# Substitutions in a minibinder against a fabid pentacotripeptide-repeat protein

The starting design was a 94-residue minibinder that laid two helices against a largely helical, acidic surface of its target, the pentacotripeptide-repeat region of a PRORP domain-containing protein from fabids.

Target sequence: MPCLIRFNKKMDNMKVHPDEITYNTLMQGYCREGKVEEARKLLDEMKRRGIKPDHISYNTIISGYSKRGDMKDAFRVRDEMMTTGFDPTILTYNALIQGLCKNREGEHAEELLKEMVSKGITPDDSTYLSIIEAMEKVDDLEENVDK

Starting design: SPPPRRRARAAARRRIFERFFEEYIRLRREARRQGRGHSPEVREALRQFRAAMREYVEKLMKDPDGTPDVNPPLPPIIEELEEVKQKLRKLLAQ

This is the structural model for those sequences.
Amino acid sequence: MPCLIRFNKKMDNMKVHPDEITYNTLMQGYCREGKVEEARKLLDEMKRRGIKPDHISYNTIISGYSKRGDMKDAFRVRDEMMTTGFDPTILTYNALIQGLCKNREGEHAEELLKEMVSKGITPDDSTYLSIIEAMEKVDDLEENVDK
Amino acid sequence: SPPPRRRARAAARRRIFERFFEEYIRLRREARRQGRGHSPEVREALRQFRAAMREYVEKLMKDPDGTPDVNPPLPPIIEELEEVKQKLRKLLAQ
């Protein structure tokens, strides 16, 4: 909140109307600092001001949540993106799949890979490798625990 | 962009991998459905399948377009993948 209030006051004082590029740049900066919640607040403020978020806006936040392993929030933003009329891109799928693989959710990552292929988006080789490694980690853990 | 012949080879090599990847997922899911995820033979076959798929994908990353093979048999990785696939199918058929 305070950063967003200060930003808005500065823009009003300069009689400058921020556009989608301004918001996307700030969101990317917050995400690089690990402050995904602040970037999320900027996305909401963008909407409140009547500035339409784009693919960059949504993918920045999705990637931020995914890198932290916050997959519930990452998917919530993905669903918001789709409801607003933007289809997931290869960047969207790669971010979600990488986060799922880090969380040892290889089966869910494979389901997303199927969806990606069904929509004509070609997965890259590193995506397949990540899923294979996630499945290996799950199988190795089950071998040790089930005894 | 790469010549059409190189792109066709890269696409073919990827389609072969994708078919094995899909079969691995199907057989792994079937093993879990049967309660056979704890069987040492099934676990080892699944591990072998993953290792071979990893090797295949790593070759695609190094040489995505595919180097023309001079008078070769099927790549040893493809033969290994087919062998472990059939081994898994046999184990799960009971």

No binder described here was made or assayed; all structures and binding effects are predictions.

Binder helix 1 placed F17 and F21 against target Y128 and I132, while helix 2 brought M53 to I132 and V57 to L129. Around these nonpolar contacts, binder arginines paired with target carboxylates, from D125 at one end of the site to E142, E143 and D146 at the other. Each mutant below was built on the current lead, the best design at that point, and compared with it.

## 1. Y24F and R28S

In helix 1, Y24 only grazed target M135 and D139, whereas R28 formed salt bridges with E107 and D139 and rested on M135. The double mutant was predicted to bind more weakly and was set aside. F24 had no stable target contact, and S28 merely brushed M135. Removing the salt bridges and the tyrosine hydroxyl together may have left this region poorly anchored, although the comparison did not separate the two effects.

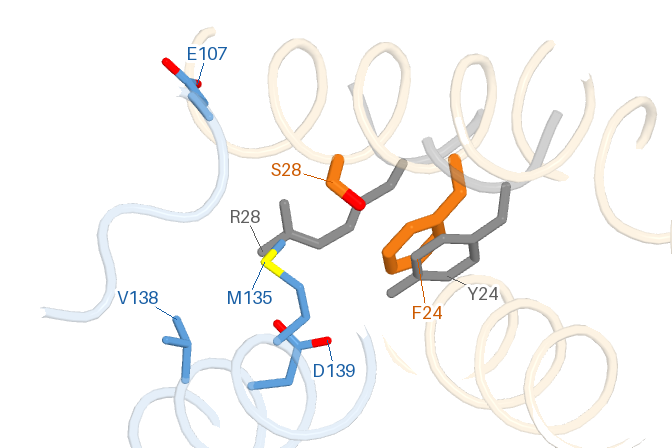
Y24F and R28S near target E107, M135, V138 and D139, with old side chains in gray, new ones in orange and target residues in blue. Dashes in these pictures mark polar contacts in a single prediction; the description keeps to bonds found in a majority of the models.

## 2. R28P

Proline replaced R28, the partner of target E107, M135 and D139. Predicted binding was essentially unchanged, and the starting design remained the lead. P28 made no lasting contact, and binder R50 left I132, but binder Y24 now lay against I132 and M135 and hydrogen-bonded to the I132 backbone. This may have compensated for the lost arginine, through a hydrogen bond that F24 in mutant 1 could not have formed.

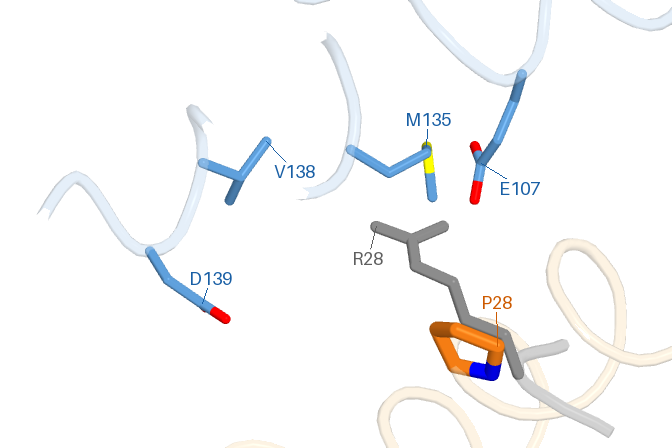
R28P near target E107, M135, V138 and D139.

## 3. R29K and M53R

R29 in helix 1 paired with target E110 close to the like-charged K114, and M53 in helix 2 lay against I132. Predicted affinity fell sharply, and neither substitution was kept. K29 reproduced the arginine's contacts, but R53 moved to L129. Although binder Y24 reached I132, R50 lost both I132 and its salt bridge to D139, and R54 lost E136. A charge introduced beside the hydrophobic patch was the likelier cause, but M53R was not examined alone.

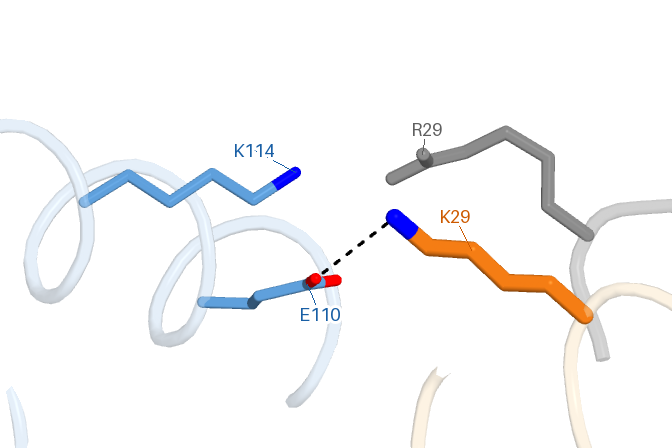
R29K beside target E110 and K114.

## 4. F17Y and M61A

F17 in helix 1 contacted target Y128 and I132, while M61 in helix 2 rested on D125. This mutant was predicted to bind worse and was dropped. Y17 retained Y128 but not I132, and A61 scarcely reached D125. The added hydroxyl may have suited the nonpolar surroundings poorly, or alanine may have covered too little surface; the two could not be distinguished.

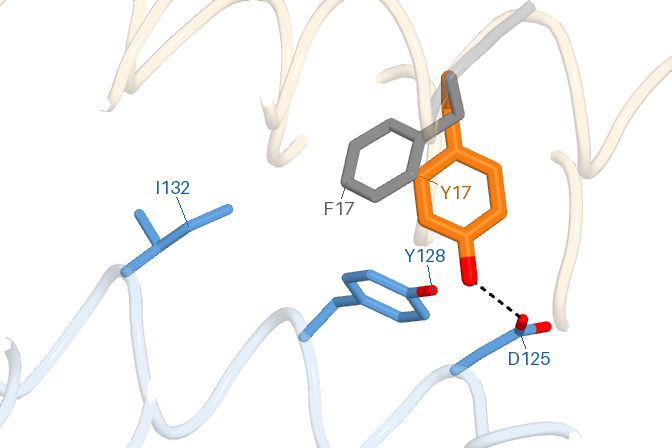
F17Y near target D125, Y128 and I132.

## 5. F21V and R28N

F21 sat in the middle of the site among target E110, L113, Y128, I131 and I132, and R28 bridged E107 and D139. Predicted binding was much weaker, and the lead stood. The mutant could not be placed reliably on the target, so no new contacts were assigned. Since position 28 had tolerated proline, suspicion fell mainly on the loss of the large ring at position 21.

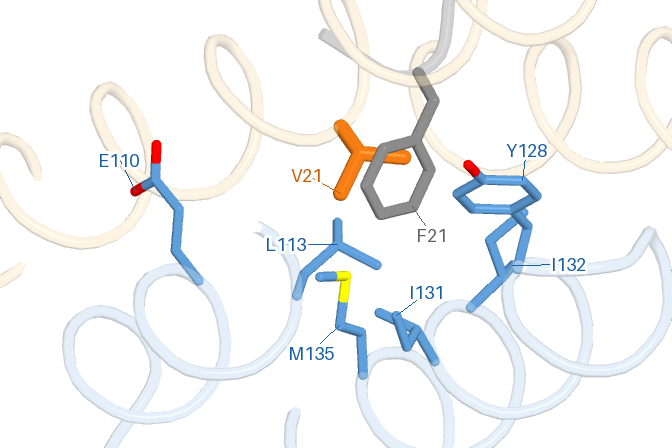
F21V among target E110, L113, Y128, I131, I132 and M135.

## 6. R14N

R14 in helix 1 formed a salt bridge with target D125 and a hydrogen bond to the backbone of P123, in the adjoining loop. With asparagine there, predicted affinity fell, so arginine was retained. N14 only skimmed T122, and binder M61 lost D125. A short, neutral side chain apparently could neither reach the loop backbone nor complement the aspartate's charge.

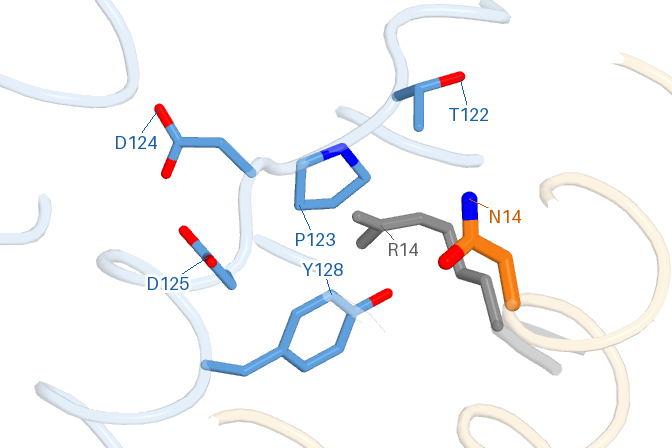
R14N beside target T122, P123, D124, D125 and Y128.

## 7. F21V

Valine alone replaced F21, which contacted target E110, L113, Y128, I131 and I132. The mutant was predicted to bind far more weakly and was discarded. Again no dependable binding mode emerged, so this substitution was sufficient to account for mutant 5. Valine is hydrophobic but small and β-branched, and probably could not fill the space occupied by the ring.

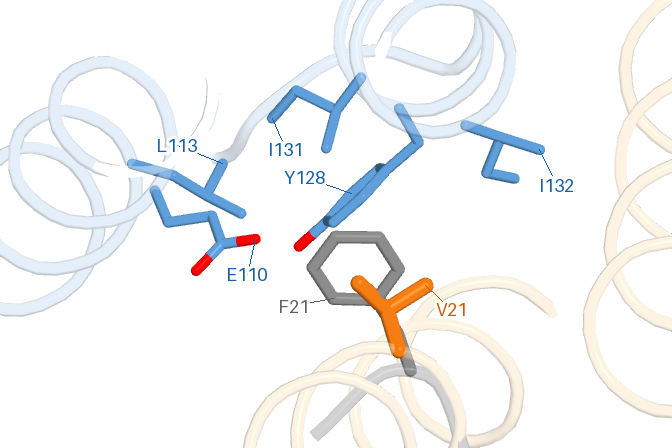
F21V among target E110, L113, Y128, I131 and I132.

## 8. R43N

R43 in helix 2 lay against target E143 and paired with D146, near the target's C-terminus. Predicted affinity stayed about the same, and the substitution was not adopted. N43 lost the salt bridge and kept only a glancing contact with E143. Exposed ion pairs at the edge of an interface often contribute little because water competes for both charges, which may have applied here.

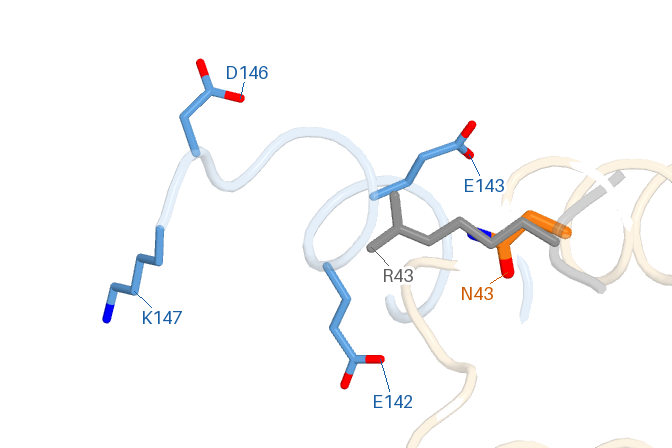
R43N near target E142, E143, D146 and K147.

## 9. R14I and E18K

In helix 1, R14 engaged target P123 and D125, while E18 rested on Y128 and hydrogen-bonded to it. The pair of substitutions was predicted to bind worse and was not carried forward. I14 had no persistent contact, and K18 stayed against Y128 without the hydrogen bond. The result was consistent with the need for a positive charge at position 14 suggested by R14N, though E18K may also have contributed.

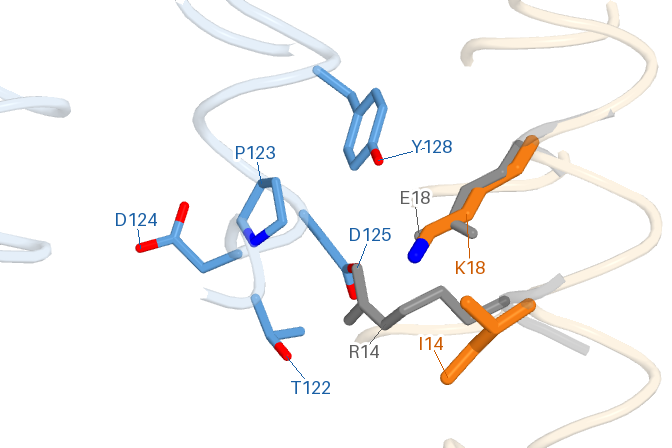
R14I and E18K near target T122, P123, D124, D125 and Y128.

## 10. Y24F

This substitution removed only the hydroxyl of Y24, a residue in marginal contact with target M135 and D139. There was no appreciable change in predicted binding, and the lead was unaltered. F24 still brushed M135. The hydroxyl thus seemed dispensable while R28 was present, and the weakening in mutant 1 probably reflected R28S, either alone or in combination with Y24F.

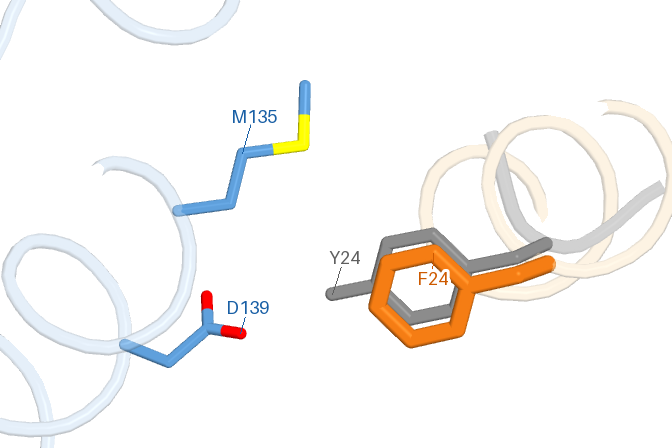
Y24F beside target M135 and D139.

## 11. F17L

Leucine replaced F17, whose ring lay against target Y128 and I132. The mutant was predicted to bind about as well as the lead, which kept its place. L17 contacted Y128 and D125, while binder M61 lost D125. An aromatic ring therefore appeared unnecessary here. Because leucine also gave up I132, loss of that contact alone was unlikely to explain mutant 4.

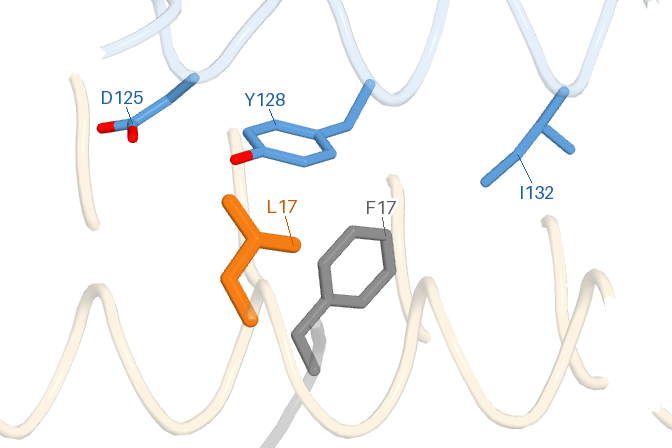
F17L near target D125, Y128 and I132.

## 12. H38R and R54K

H38, in the loop between the binder helices, touched and hydrogen-bonded to target D146; R54 in helix 2 lay on L129 and paired with E136. Predicted binding was stronger, and this mutant became the current lead. R38 made no stable contact. K54 preserved both of the arginine's interactions and also reached I132, while binder R32 gained a salt bridge to E107. Lysine's slimmer end may have let its methylene chain settle against the hydrophobic patch, but neither substitution was isolated.

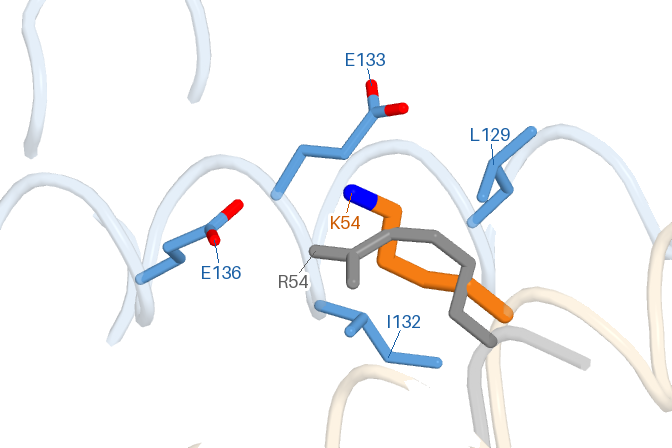
R54K near target L129, I132, E133 and E136.

## 13. R14K

In the current lead, R14 held its salt bridge to target D125 but no longer hydrogen-bonded to P123. With lysine in its place, the binder was predicted to bind more tightly, and R14K was carried forward with H38R and R54K. K14 engaged both D125 and the P123 backbone, and binder F17 regained contact with I132. Unlike asparagine or isoleucine, lysine preserved charge and reach, and its compact ammonium group may have fitted this loop better than a guanidinium.

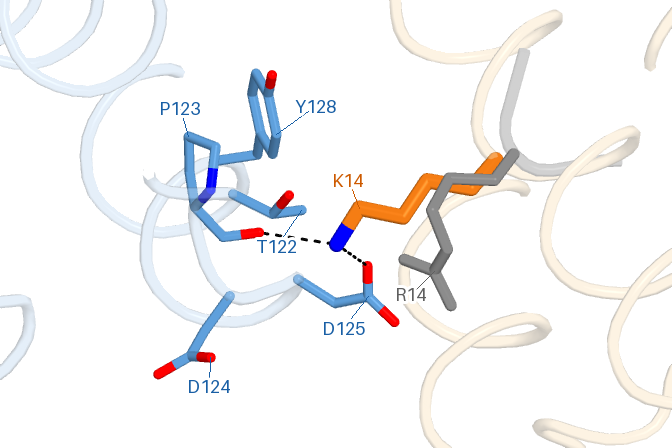
R14K beside target T122, P123, D124, D125 and Y128.

## 14. E18D and K54R

E18 now rested on target Y128 without a hydrogen bond, and K54 contacted L129, I132 and E136. Shortening the former and restoring arginine at the latter caused a large fall in predicted affinity, so both were rejected. D18 hydrogen-bonded to Y128 but no longer lay against it, and R54 kept only the E136 salt bridge. Binder F17 also lost I132, and M61 lost S126. Polar contacts apparently did not make up for the lost packing, although the share of each substitution was unresolved.

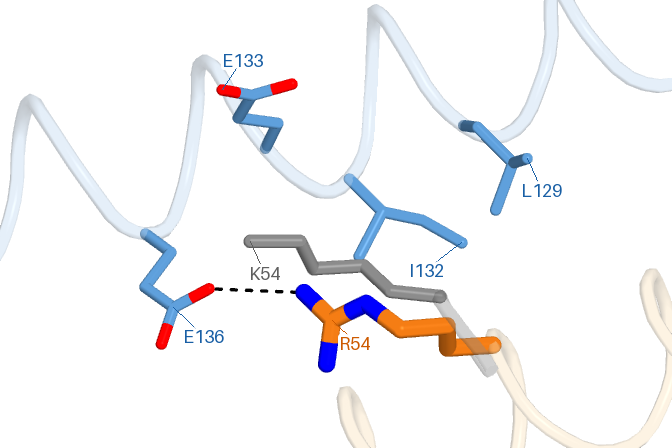
K54R near target L129, I132, E133 and E136.

## 15. L60D

L60 in helix 2 lay against target D125 in the current lead. The aspartate mutant was predicted to bind more weakly and was not retained. D60 made no consistent contact, binder M61 lost D125 and S126, and F17 lost I132. Repulsion between the new carboxylate and D125, together with the loss of leucine's nonpolar bulk, probably loosened this end of the interface.

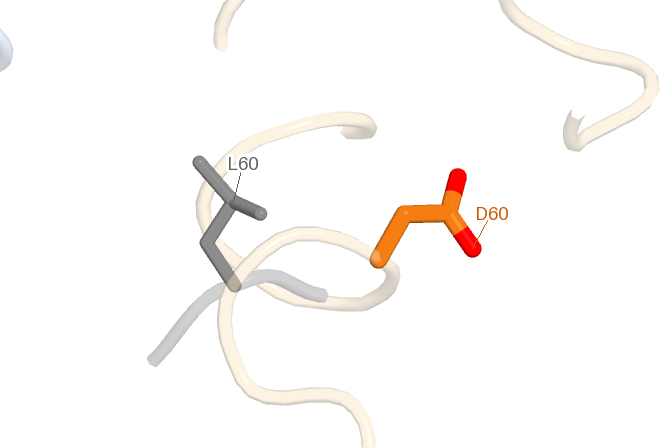
L60D, with the preceding binder superimposed on the new pose and no target residue near enough to be drawn.

## Final design and the preferences of the target

The best design was mutant 13, carrying R14K, H38R and R54K. It was predicted to bind far more tightly than the starting design, and its interface was modelled with confidence.

Final design: SPPPRRRARAAARKRIFERFFEEYIRLRREARRQGRGRSPEVREALRQFRAAMKEYVEKLMKDPDGTPDVNPPLPPIIEELEEVKQKLRKLLAQ

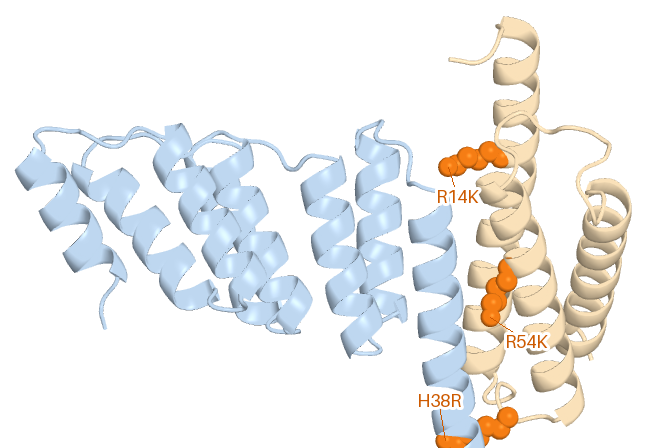
The final complex, with the target in pale blue, the binder in pale orange and the substituted side chains as orange spheres.

The predictions favored a hydrophobic center bordered by positive charges. Binder F21, set against target Y128, I131 and I132, was the clearest anchor and appeared to need a large ring. Position 17 accepted phenylalanine or leucine, while M53, L60 and M61 were best left as sizable nonpolar residues, on direct evidence only for L60. Position 14 favored a long cationic side chain facing target D125 and P123, with lysine ahead of arginine. Lysine at 54, spanning target L129, I132 and E136, and glutamate at 18, against Y128, were also favored, though only through paired substitutions.

Binder R28, R32 and R50 complemented the target's acidic rim, but not every salt bridge was needed: R43N and R28P were tolerated, the latter with Y24 making new contacts. The predictions argued against shrinking F21, neutralizing position 14 or placing an acid at 60 and, less conclusively, against a charge at 53 or serine at 28.